# Fitting a minibinder to a bacterial DUF503 protein

The surface this binder covers on its target, a bacterial DUF503 domain-containing protein, is a largely nonpolar face of β-strands bordered by polar loops. The 81-residue minibinder lays two helices across it, joined by a loop near the target's N-terminus. Every structure and outcome here is computed, and none is measured.

Target sequence: MKSRTKIGLLRVYFHIDEAQSLKQKRQVMRSIKDRLSNQFNVAVAEIGSNDLWQAGELAVVTVANEHQFVDSMLQKINNFFEEELPIRVIEGRIEIF

Starting binder: MSASVKFVLATLKKVYKFIKKNKDASEDILSIIYDVISIFKGDDDAVKSVLKALKKEAKKKDITDDEVLKILKKLIKELEQ

A model of the two together, with the target as the first chain:
């Protein structure tokens, strides 16, 4: 019986309401990526436009060999965005392949 | 480096490391990677080239974990150039 590789993708679009410059946005984005990489076994990449200083979008990728594990990990990360980061989540989408 | 390339590169590296450690790739892993990456393909020529390569390699039968790793490593190297 195959336990097969699953790839999970979380896309989060959010506002950084207190950012007052692109420099401040870049600092917040770097901090978020560092915290995600330090706390979770994931790959993180910025996606979308970098021109809007009060908006950010991140793609988070995880890989495992069980659907339930991938789903649980992405739910934990989604909660981390909602509760632990200095941002306001507008939309989060989870896809498992 | 474009956003599409950054996403594709991050995805390929994560999958490469996972398969290398666990050596339990799905028979259809290349098709799965194709599906994930195609969400963000846009008009980037490097990403389109990766997608073509993945589609071609996904047609092969009985591909081994070592063969998958070689393909992924080649694609990662091409994106980093």
């Amino acid at each position: 019986m195959k336990s097969r590789t699953k790839i999970g993708l979380l896309r989060v679009y959010f506002h950084i309401d207190e950012a007052q410059s692109l420099k401040q946005k870049r600092q917040v984005m770097r901090s978020i990526k560092d915290r995600l990489s330090n706390q979770f076994n994931v790959a993180v990449a910025e996606i979308g436009s970098n021109d809007l200083w009060q908006a950010g979008e991140l793609a988070v990728v995880t890989v495992a060999n069980e659907h339930q594990f991938v789903d649980s990990m992405l739910q934990k990360i989604n909660n981390f965005f909602e509760e632990e980061l200095p941002i306001r989540v507008i939309e989060g989408r989870i896809e498992i392949f | 480096m474009s956003a599409s390339v950054k996403f594709v590169l991050a995805t390929l590296k994560k999958v490469y490391k996972f398969i290398k450690k666990n050596k339990d790739a799905s028979e259809d892993i290349l098709s799965i990677i194709y599906d994930v990456i195609s969400i963000f393909k846009g008009d980037d020529d490097a990403v389109k080239s990766v997608l073509k390569a993945l589609k071609k390699e996904a047609k092969k039968k009985d591909i081994t974990d070592d063969e998958v790793l070689k393909i992924l490593k080649k694609l990662i190297k091409e994106l980093e150039q």

Each step makes swaps in the working design, the best so far, and is judged against it. Swaps always belong to the binder, and since they come in pairs, their individual effects can only be inferred.

## Step 1: p.Ala3Gly and p.Ile29Leu

What follows from trimming helix 1 and reshaping a helix 2 side chain?

Result: Predicted binding is essentially unchanged, and the working design stays. Ala3 rests on target Ile47, whereas glycine only grazes Glu46 and Ile47. Leu29 meets target Thr5 as isoleucine does, plausibly because the two are similar in size and nonpolar.

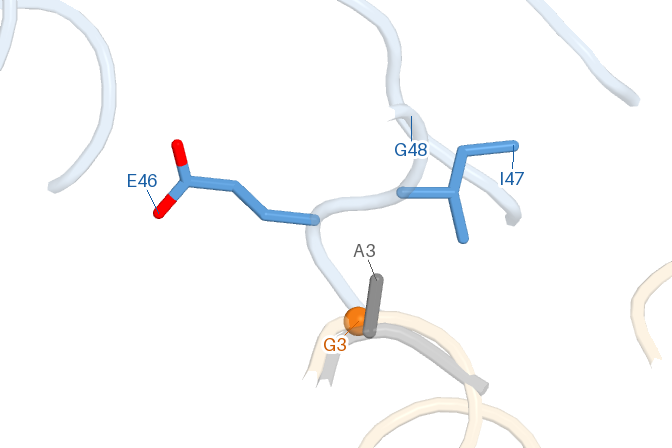
The p.Ala3Gly swap near target Glu46, Ile47 and Gly48, with the old side chain gray, the new one orange and target residues blue. Only one of the repeated predictions is pictured each time, with dashes for its possible hydrogen bonds; a bond that most other predictions lack is treated as absent in the text.

## Step 2: p.Ala10Trp and p.Lys14Val

How does helix 1 fare with a large ring at 10 and a short branch at 14?

Result: The pair reduces predicted binding and is dropped. Lys14 hydrogen-bonds to target Asn41 and lies along Val42, Ala43 and Val63. Valine, short and nonpolar, keeps only Ala43 and Val63. Trp10, for all its bulk, merely brushes the target, much as alanine does.

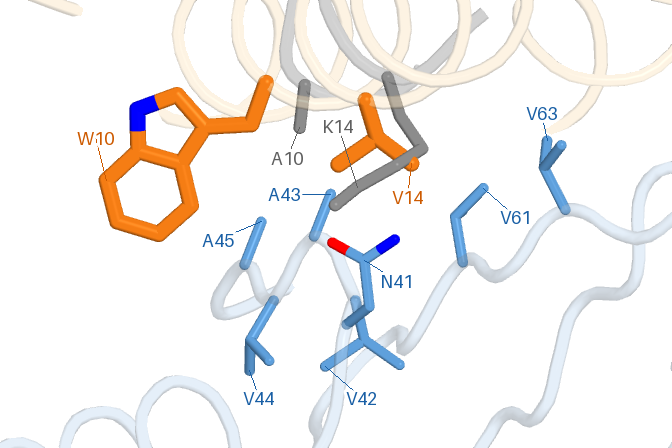
The p.Lys14Val and p.Ala10Trp swaps among target Asn41, Val42, Ala43 and Val63.

## Step 3: p.Lys14Asn and p.Phe18Ile

What about a short amide at 14 and a branched side chain at 18?

Result: Predicted binding is reduced, so neither is kept. Asn14 touches only target Val63, apparently too short to reach Asn41. Ile18 retains phenylalanine's partners, target Val63, Ala64 and Asn65, and adds Thr5. Elsewhere, binder Asp35 loses target Phe97 and binder Val36 loses Ile7.

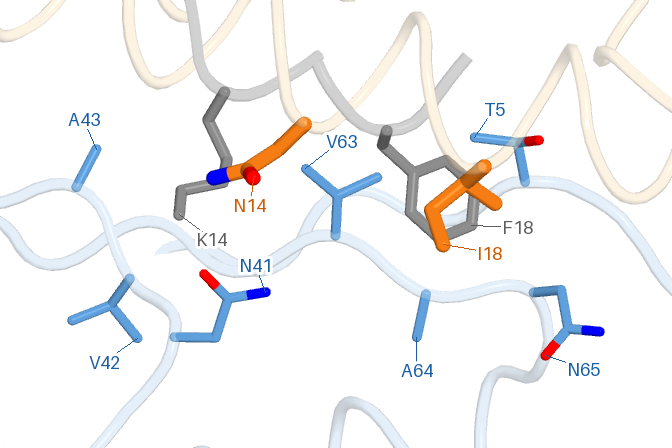
The p.Lys14Asn and p.Phe18Ile swaps beside target Asn41, Val63, Ala64 and Asn65.

## Step 4: p.Ala10Glu and p.Phe18Leu

What happens when helix 1 gains an acid and gives up a ring?

Result: With reduced predicted binding, this variant is set aside. Glu10 settles against target Ala43, a methyl group that cannot balance its charge, and Leu18 loses target Asn65. Binder Phe7 also trades target Leu9 and Ala59 for Ala43 and Ala45, suggesting that the helix shifts.

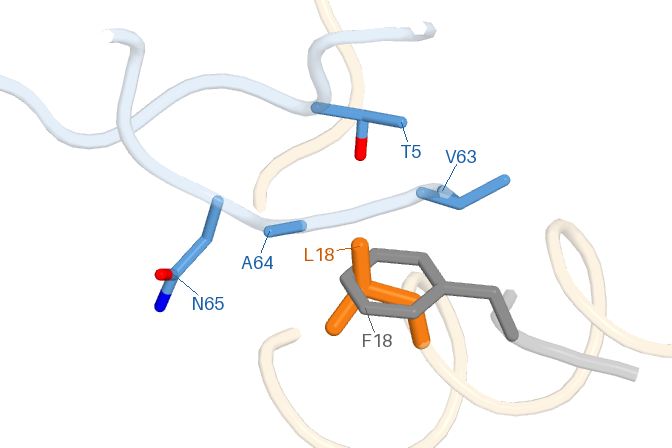
The p.Phe18Leu swap near target Thr5, Val63, Ala64 and Asn65.

## Step 5: p.Lys14Tyr and p.Ile32Trp

How does the interface respond to a new aromatic on each helix?

Result: Predicted binding is greatly reduced, and both are discarded. Tyr14 makes extensive contact, hydrogen-bonding to target Thr62 and the backbones of Asn41 and Val63. Trp32 keeps target Phe97 but leaves Ile7 for Ser3, Thr5 and Lys6. Binder Ile39 loses Phe97 and binder Phe18 loses Asn65, so the added bulk may disturb neighbouring fits.

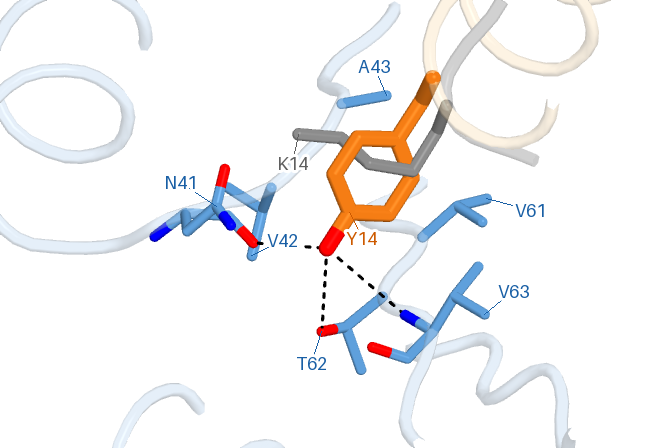
The p.Lys14Tyr swap among target Asn41, Val42, Thr62 and Val63.

## Step 6: p.Phe18Tyr and p.Glu27Ile

What comes of adding a hydroxyl to the ring and removing a loop charge?

Result: There is no real change in predicted binding, and the working design stands. Tyr18 still covers target Val63 and Ala64, exchanging Asn65 for Thr5. Glu27 only skims target Lys2, so little contact is forfeited when isoleucine finds no lasting partner.

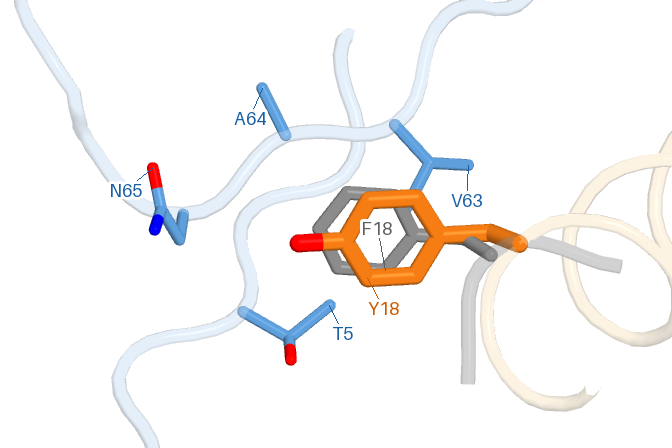
The p.Phe18Tyr swap beside target Thr5, Val63, Ala64 and Asn65.

## Step 7: p.Phe18Tyr and p.Ser26Ala

And if that tyrosine accompanies the loss of a loop hydroxyl?

Result: Predicted binding holds level, and neither swap is adopted. Tyr18 keeps phenylalanine's partners, adds target Thr5 and hydrogen-bonds to the Asn65 backbone. Ala26 cannot make serine's bond to the Thr5 backbone. Gain and loss may cancel, or both may be minor.

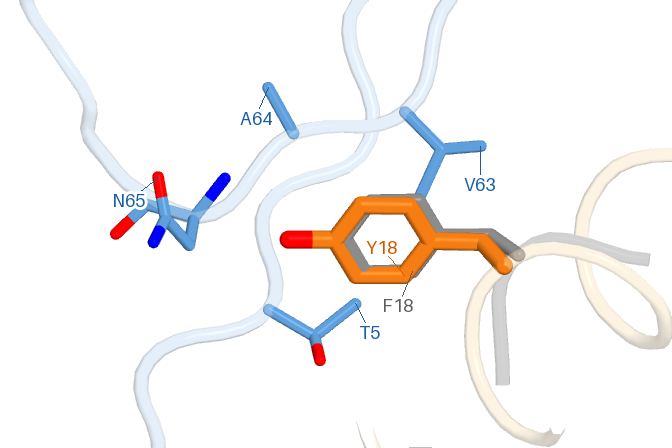
The p.Phe18Tyr swap with target Thr5, Val63, Ala64 and Asn65.

## Step 8: p.Ala25Glu and p.Glu27Asp

What if the loop gains one acid while another is shortened?

Result: Predicted binding is improved, and both swaps enter the working design. Position 25 moves its faint contact from target Arg4 and Thr5 to Lys2 and Ser3, while Asp27 still skims Lys2. These contacts do not explain the gain, though attraction to the target's basic N-terminus could contribute.

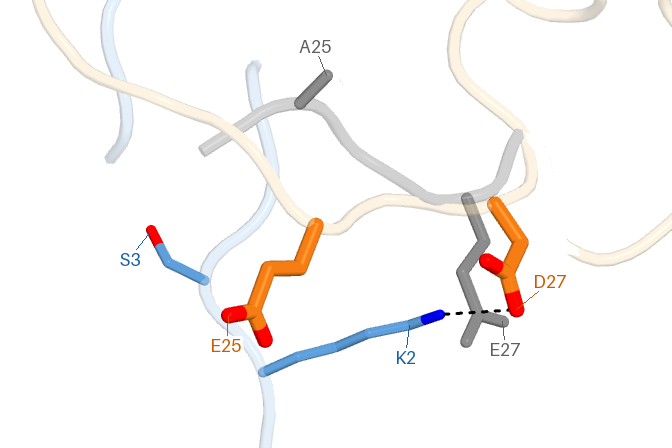
The p.Ala25Glu and p.Glu27Asp swaps near target Lys2 and Ser3, with the old binder laid onto the new pose.

## Step 9: p.Phe7Trp and p.Glu25Asn

How do a larger ring on helix 1 and a neutral loop amide fare?

Result: A large reduction in predicted binding rules out the pair. Phe7 sits on target Leu9, Ala45, Ala59 and Val61; tryptophan keeps all but Ala45. Asn25 loses glutamate's light touch on target Lys2 and Ser3. Such modest changes leave the size of the drop unexplained, although the larger ring may fit awkwardly.

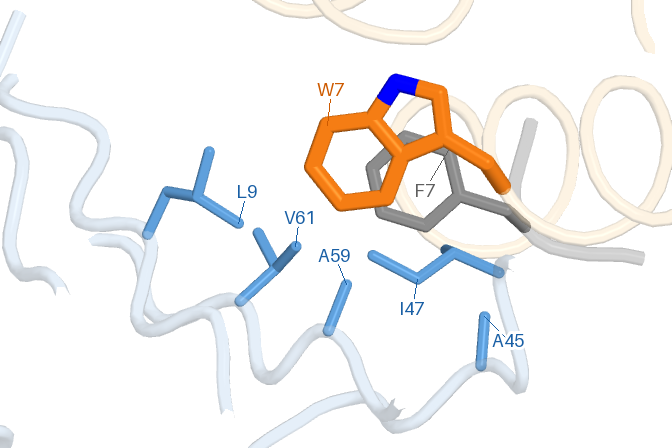
The p.Phe7Trp swap over target Leu9, Ala45, Ala59 and Val61.

## Step 10: p.Ala10Arg and p.Asp28Ser

What follows when helix 1 gains a positive charge and the loop loses a negative one?

Result: Predicted binding is sharply reduced, and the swaps are dropped. The variant cannot be placed reliably, so its contacts are unknown. Beforehand, Ala10 just brushes target Ala43 and Asp28 has no stable partner. Arginine may crowd the strands, or the charge shift may disfavor the target's basic N-terminus.

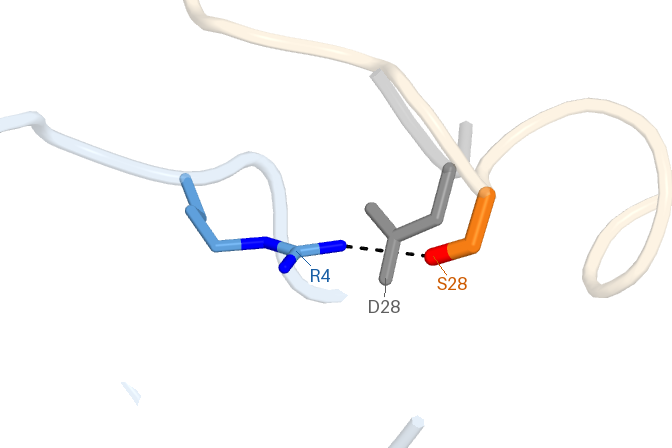
The p.Asp28Ser swap near target Arg4.

## Step 11: p.Asp24Glu and p.Asp27Asn

What about lengthening one loop acid and neutralizing another?

Result: Predicted binding stays about the same, as does the working design. Asp24 lies against target Arg4 and Thr5, hydrogen-bonding to Thr5's backbone and side chain. Glutamate keeps only the side-chain bond, and Asn27 grazes target Met1 instead of Lys2. The loop seems to tolerate some rearrangement.

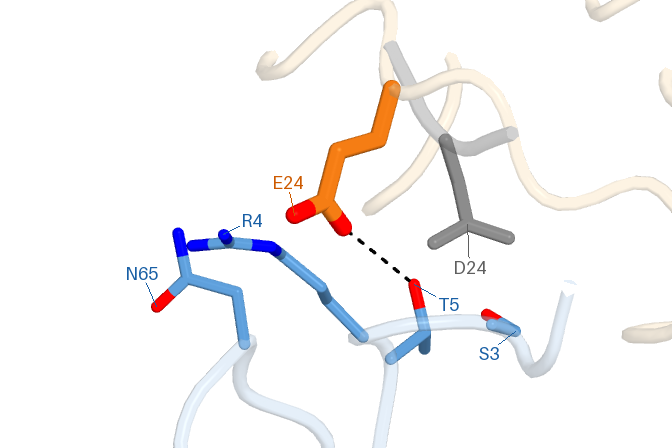
The p.Asp24Glu swap near target Ser3, Arg4, Thr5 and Asn65.

## Step 12: p.Phe7Leu and p.Lys14Arg

How does helix 1 respond to leucine at 7 and arginine at 14?

Result: This pair reduces predicted binding and is left behind. Leu7 retains only target Ala45, losing Leu9, Ala59 and Val61. Arg14 adds a bond to the target's Asn41 backbone but loses Ala43. Poorer coverage of the nonpolar patch is a plausible cause.

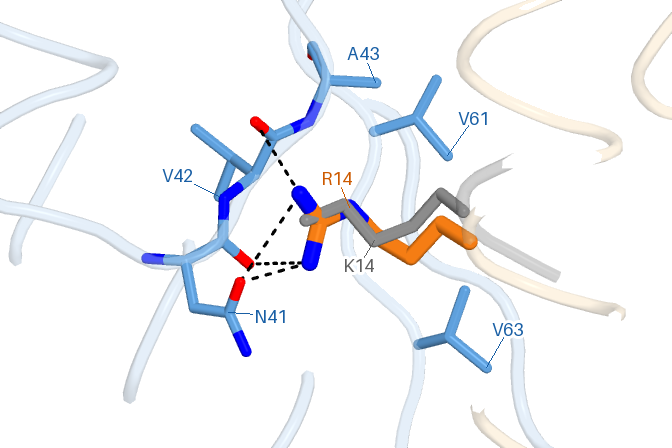
The p.Lys14Arg swap beside target Asn41, Val42, Ala43 and Val63.

## Step 13: p.Phe7His and p.Phe40Trp

What happens when a phenylalanine on each helix becomes a different ring?

Result: Predicted binding is greatly reduced, and neither is retained. No dependable arrangement of the complex emerges. Both phenylalanines ordinarily touch target Leu9, with Phe40 also meeting Arg11 and Ile47. Polar histidine and bulky tryptophan could each upset this shared patch.

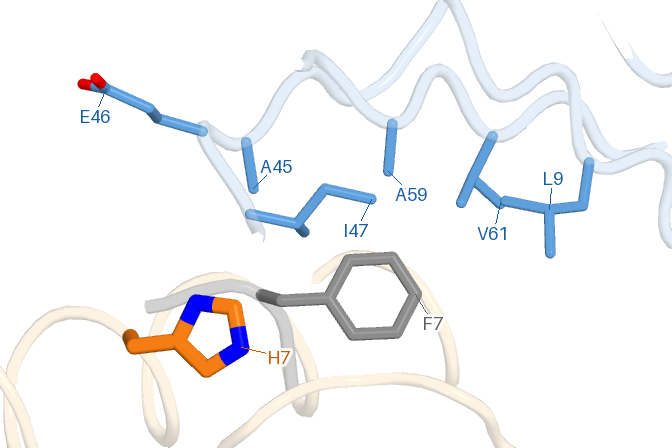
The p.Phe7His swap near target Leu9, Ala45, Ala59 and Val61, with the variant laid onto the earlier design's pose.

## Step 14: p.Lys14Gln and p.Val15Thr

What comes of a long amide at 14 and a hydroxyl next door?

Result: The pair improves predicted binding and is carried forward. Gln14 keeps lysine's partners, adds target Val61 and hydrogen-bonds to the backbones of Asn41 and Ala43. Its amide can both donate and accept bonds, which suits exposed backbone. Thr15 loosens valine's contact with target Ile7, making glutamine the likelier contributor. Binder Phe7 trades Val61 for Ile47, and binder Phe40 loses Leu9.

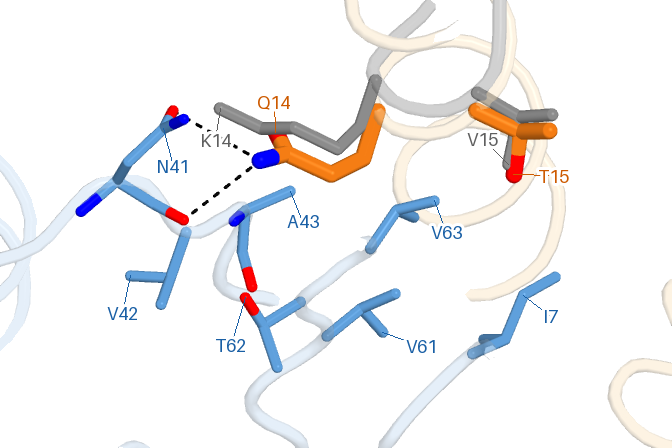
The p.Lys14Gln and p.Val15Thr swaps among target Ile7, Asn41, Ala43, Val61 and Val63.

## Step 15: p.Asp24Asn and p.Glu25Ala

How does the loop fare with two acids removed?

Result: Predicted binding is improved, and the working design takes both swaps, restoring the original Ala25. Position 24 exchanges its bond to target Thr5 for one to Arg4 and, through its own backbone, one to Asn65. Position 25 gives up its contact with target Lys2, while binder Ser26 gains bonds to Arg4 and Thr5. This suggests that loop geometry matters more than negative charge alone.

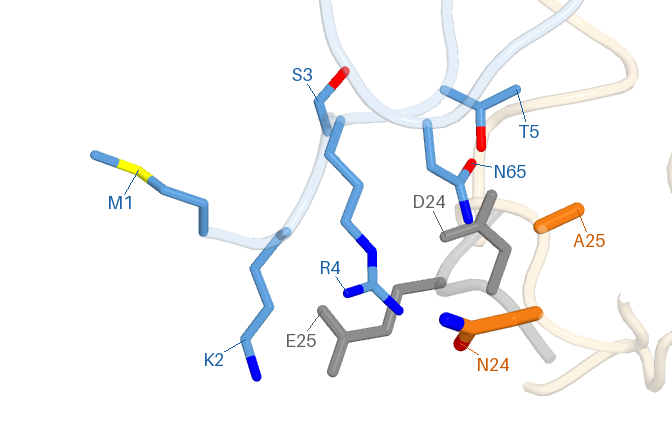
The p.Asp24Asn and p.Glu25Ala swaps near target Lys2, Arg4, Thr5 and Asn65.

## Step 16: p.Phe18Asn and p.Ser26Ala

What if position 18 turns polar while position 26 loses its hydroxyl?

Result: Predicted binding is much reduced, so both are discarded. Asn18 hydrogen-bonds to target Thr5 and Asn65 but loses Ala64. Ala26 forfeits serine's bonds to target Arg4 and Thr5, and binder Asn24 releases Asn65. The same alanine is tolerated in step 7, so the missing ring, the loop's newer bonding, or both may account for the difference.

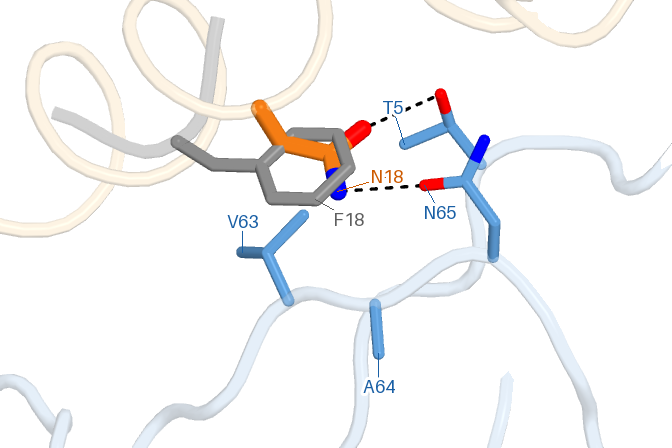
The p.Phe18Asn swap beside target Thr5, Val63, Ala64 and Asn65.

## Step 17: p.Ala3Phe and p.Phe18Ile

What follows from adding a ring early in helix 1 and removing one later?

Result: The reduction in predicted binding is large, and the working design stands. Phe3 spreads over target Glu46, Ile47 and Gly48, but Ile18 holds only Val63. Binder Gln14 loses target Val61, Thr62 and its bond to Ala43. A new salt bridge from binder Asp27 to target Arg4 apparently cannot compensate.

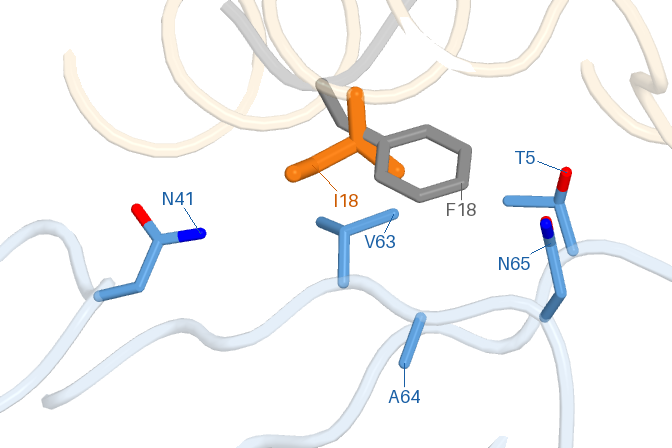
The p.Phe18Ile swap near target Thr5, Val63, Ala64 and Asn65.

## What this target wants from a binder

The best design comes from step 15 and carries p.Lys14Gln, p.Val15Thr, p.Asp24Asn and p.Glu27Asp. Its predicted binding is greatly improved over the start, and its interface is modelled with confidence.

Final binder: MSASVKFVLATLKQTYKFIKKNKNASDDILSIIYDVISIFKGDDDAVKSVLKALKKEAKKKDITDDEVLKILKKLIKELEQ

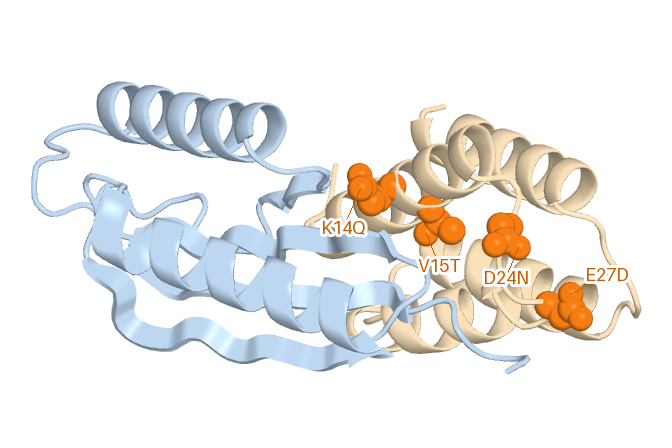
The whole final complex, with the target pale blue, the binder pale orange and side chains that differ from the start as orange spheres.

On helix 1, the predictions favor phenylalanine at 7, over target Leu9, Ile47 and Ala59, and phenylalanine or tyrosine at 18, over Val63, Ala64 and Asn65. Between them, glutamine at 14 combines nonpolar contact with hydrogen bonds to target Asn41 and Ala43.

In the loop, they favor compact polar residues, with Asn24, Ser26 and Asp28 bonding to the target's Ser3 to Thr5 stretch. On helix 2, nonpolar Ile32, Val36 and Ile39 gather around target Phe97, while Phe40 meets Arg11 and Ile47, though this helix is only lightly tested.

Bearing in mind that swaps come paired, the predictions argue against replacing Phe7, removing the ring at 18, shortening position 14 to valine or asparagine, or adding bulk at 3, 10, 32 and 40. Extra contacts at one position are a poor guide when its neighbours lose theirs.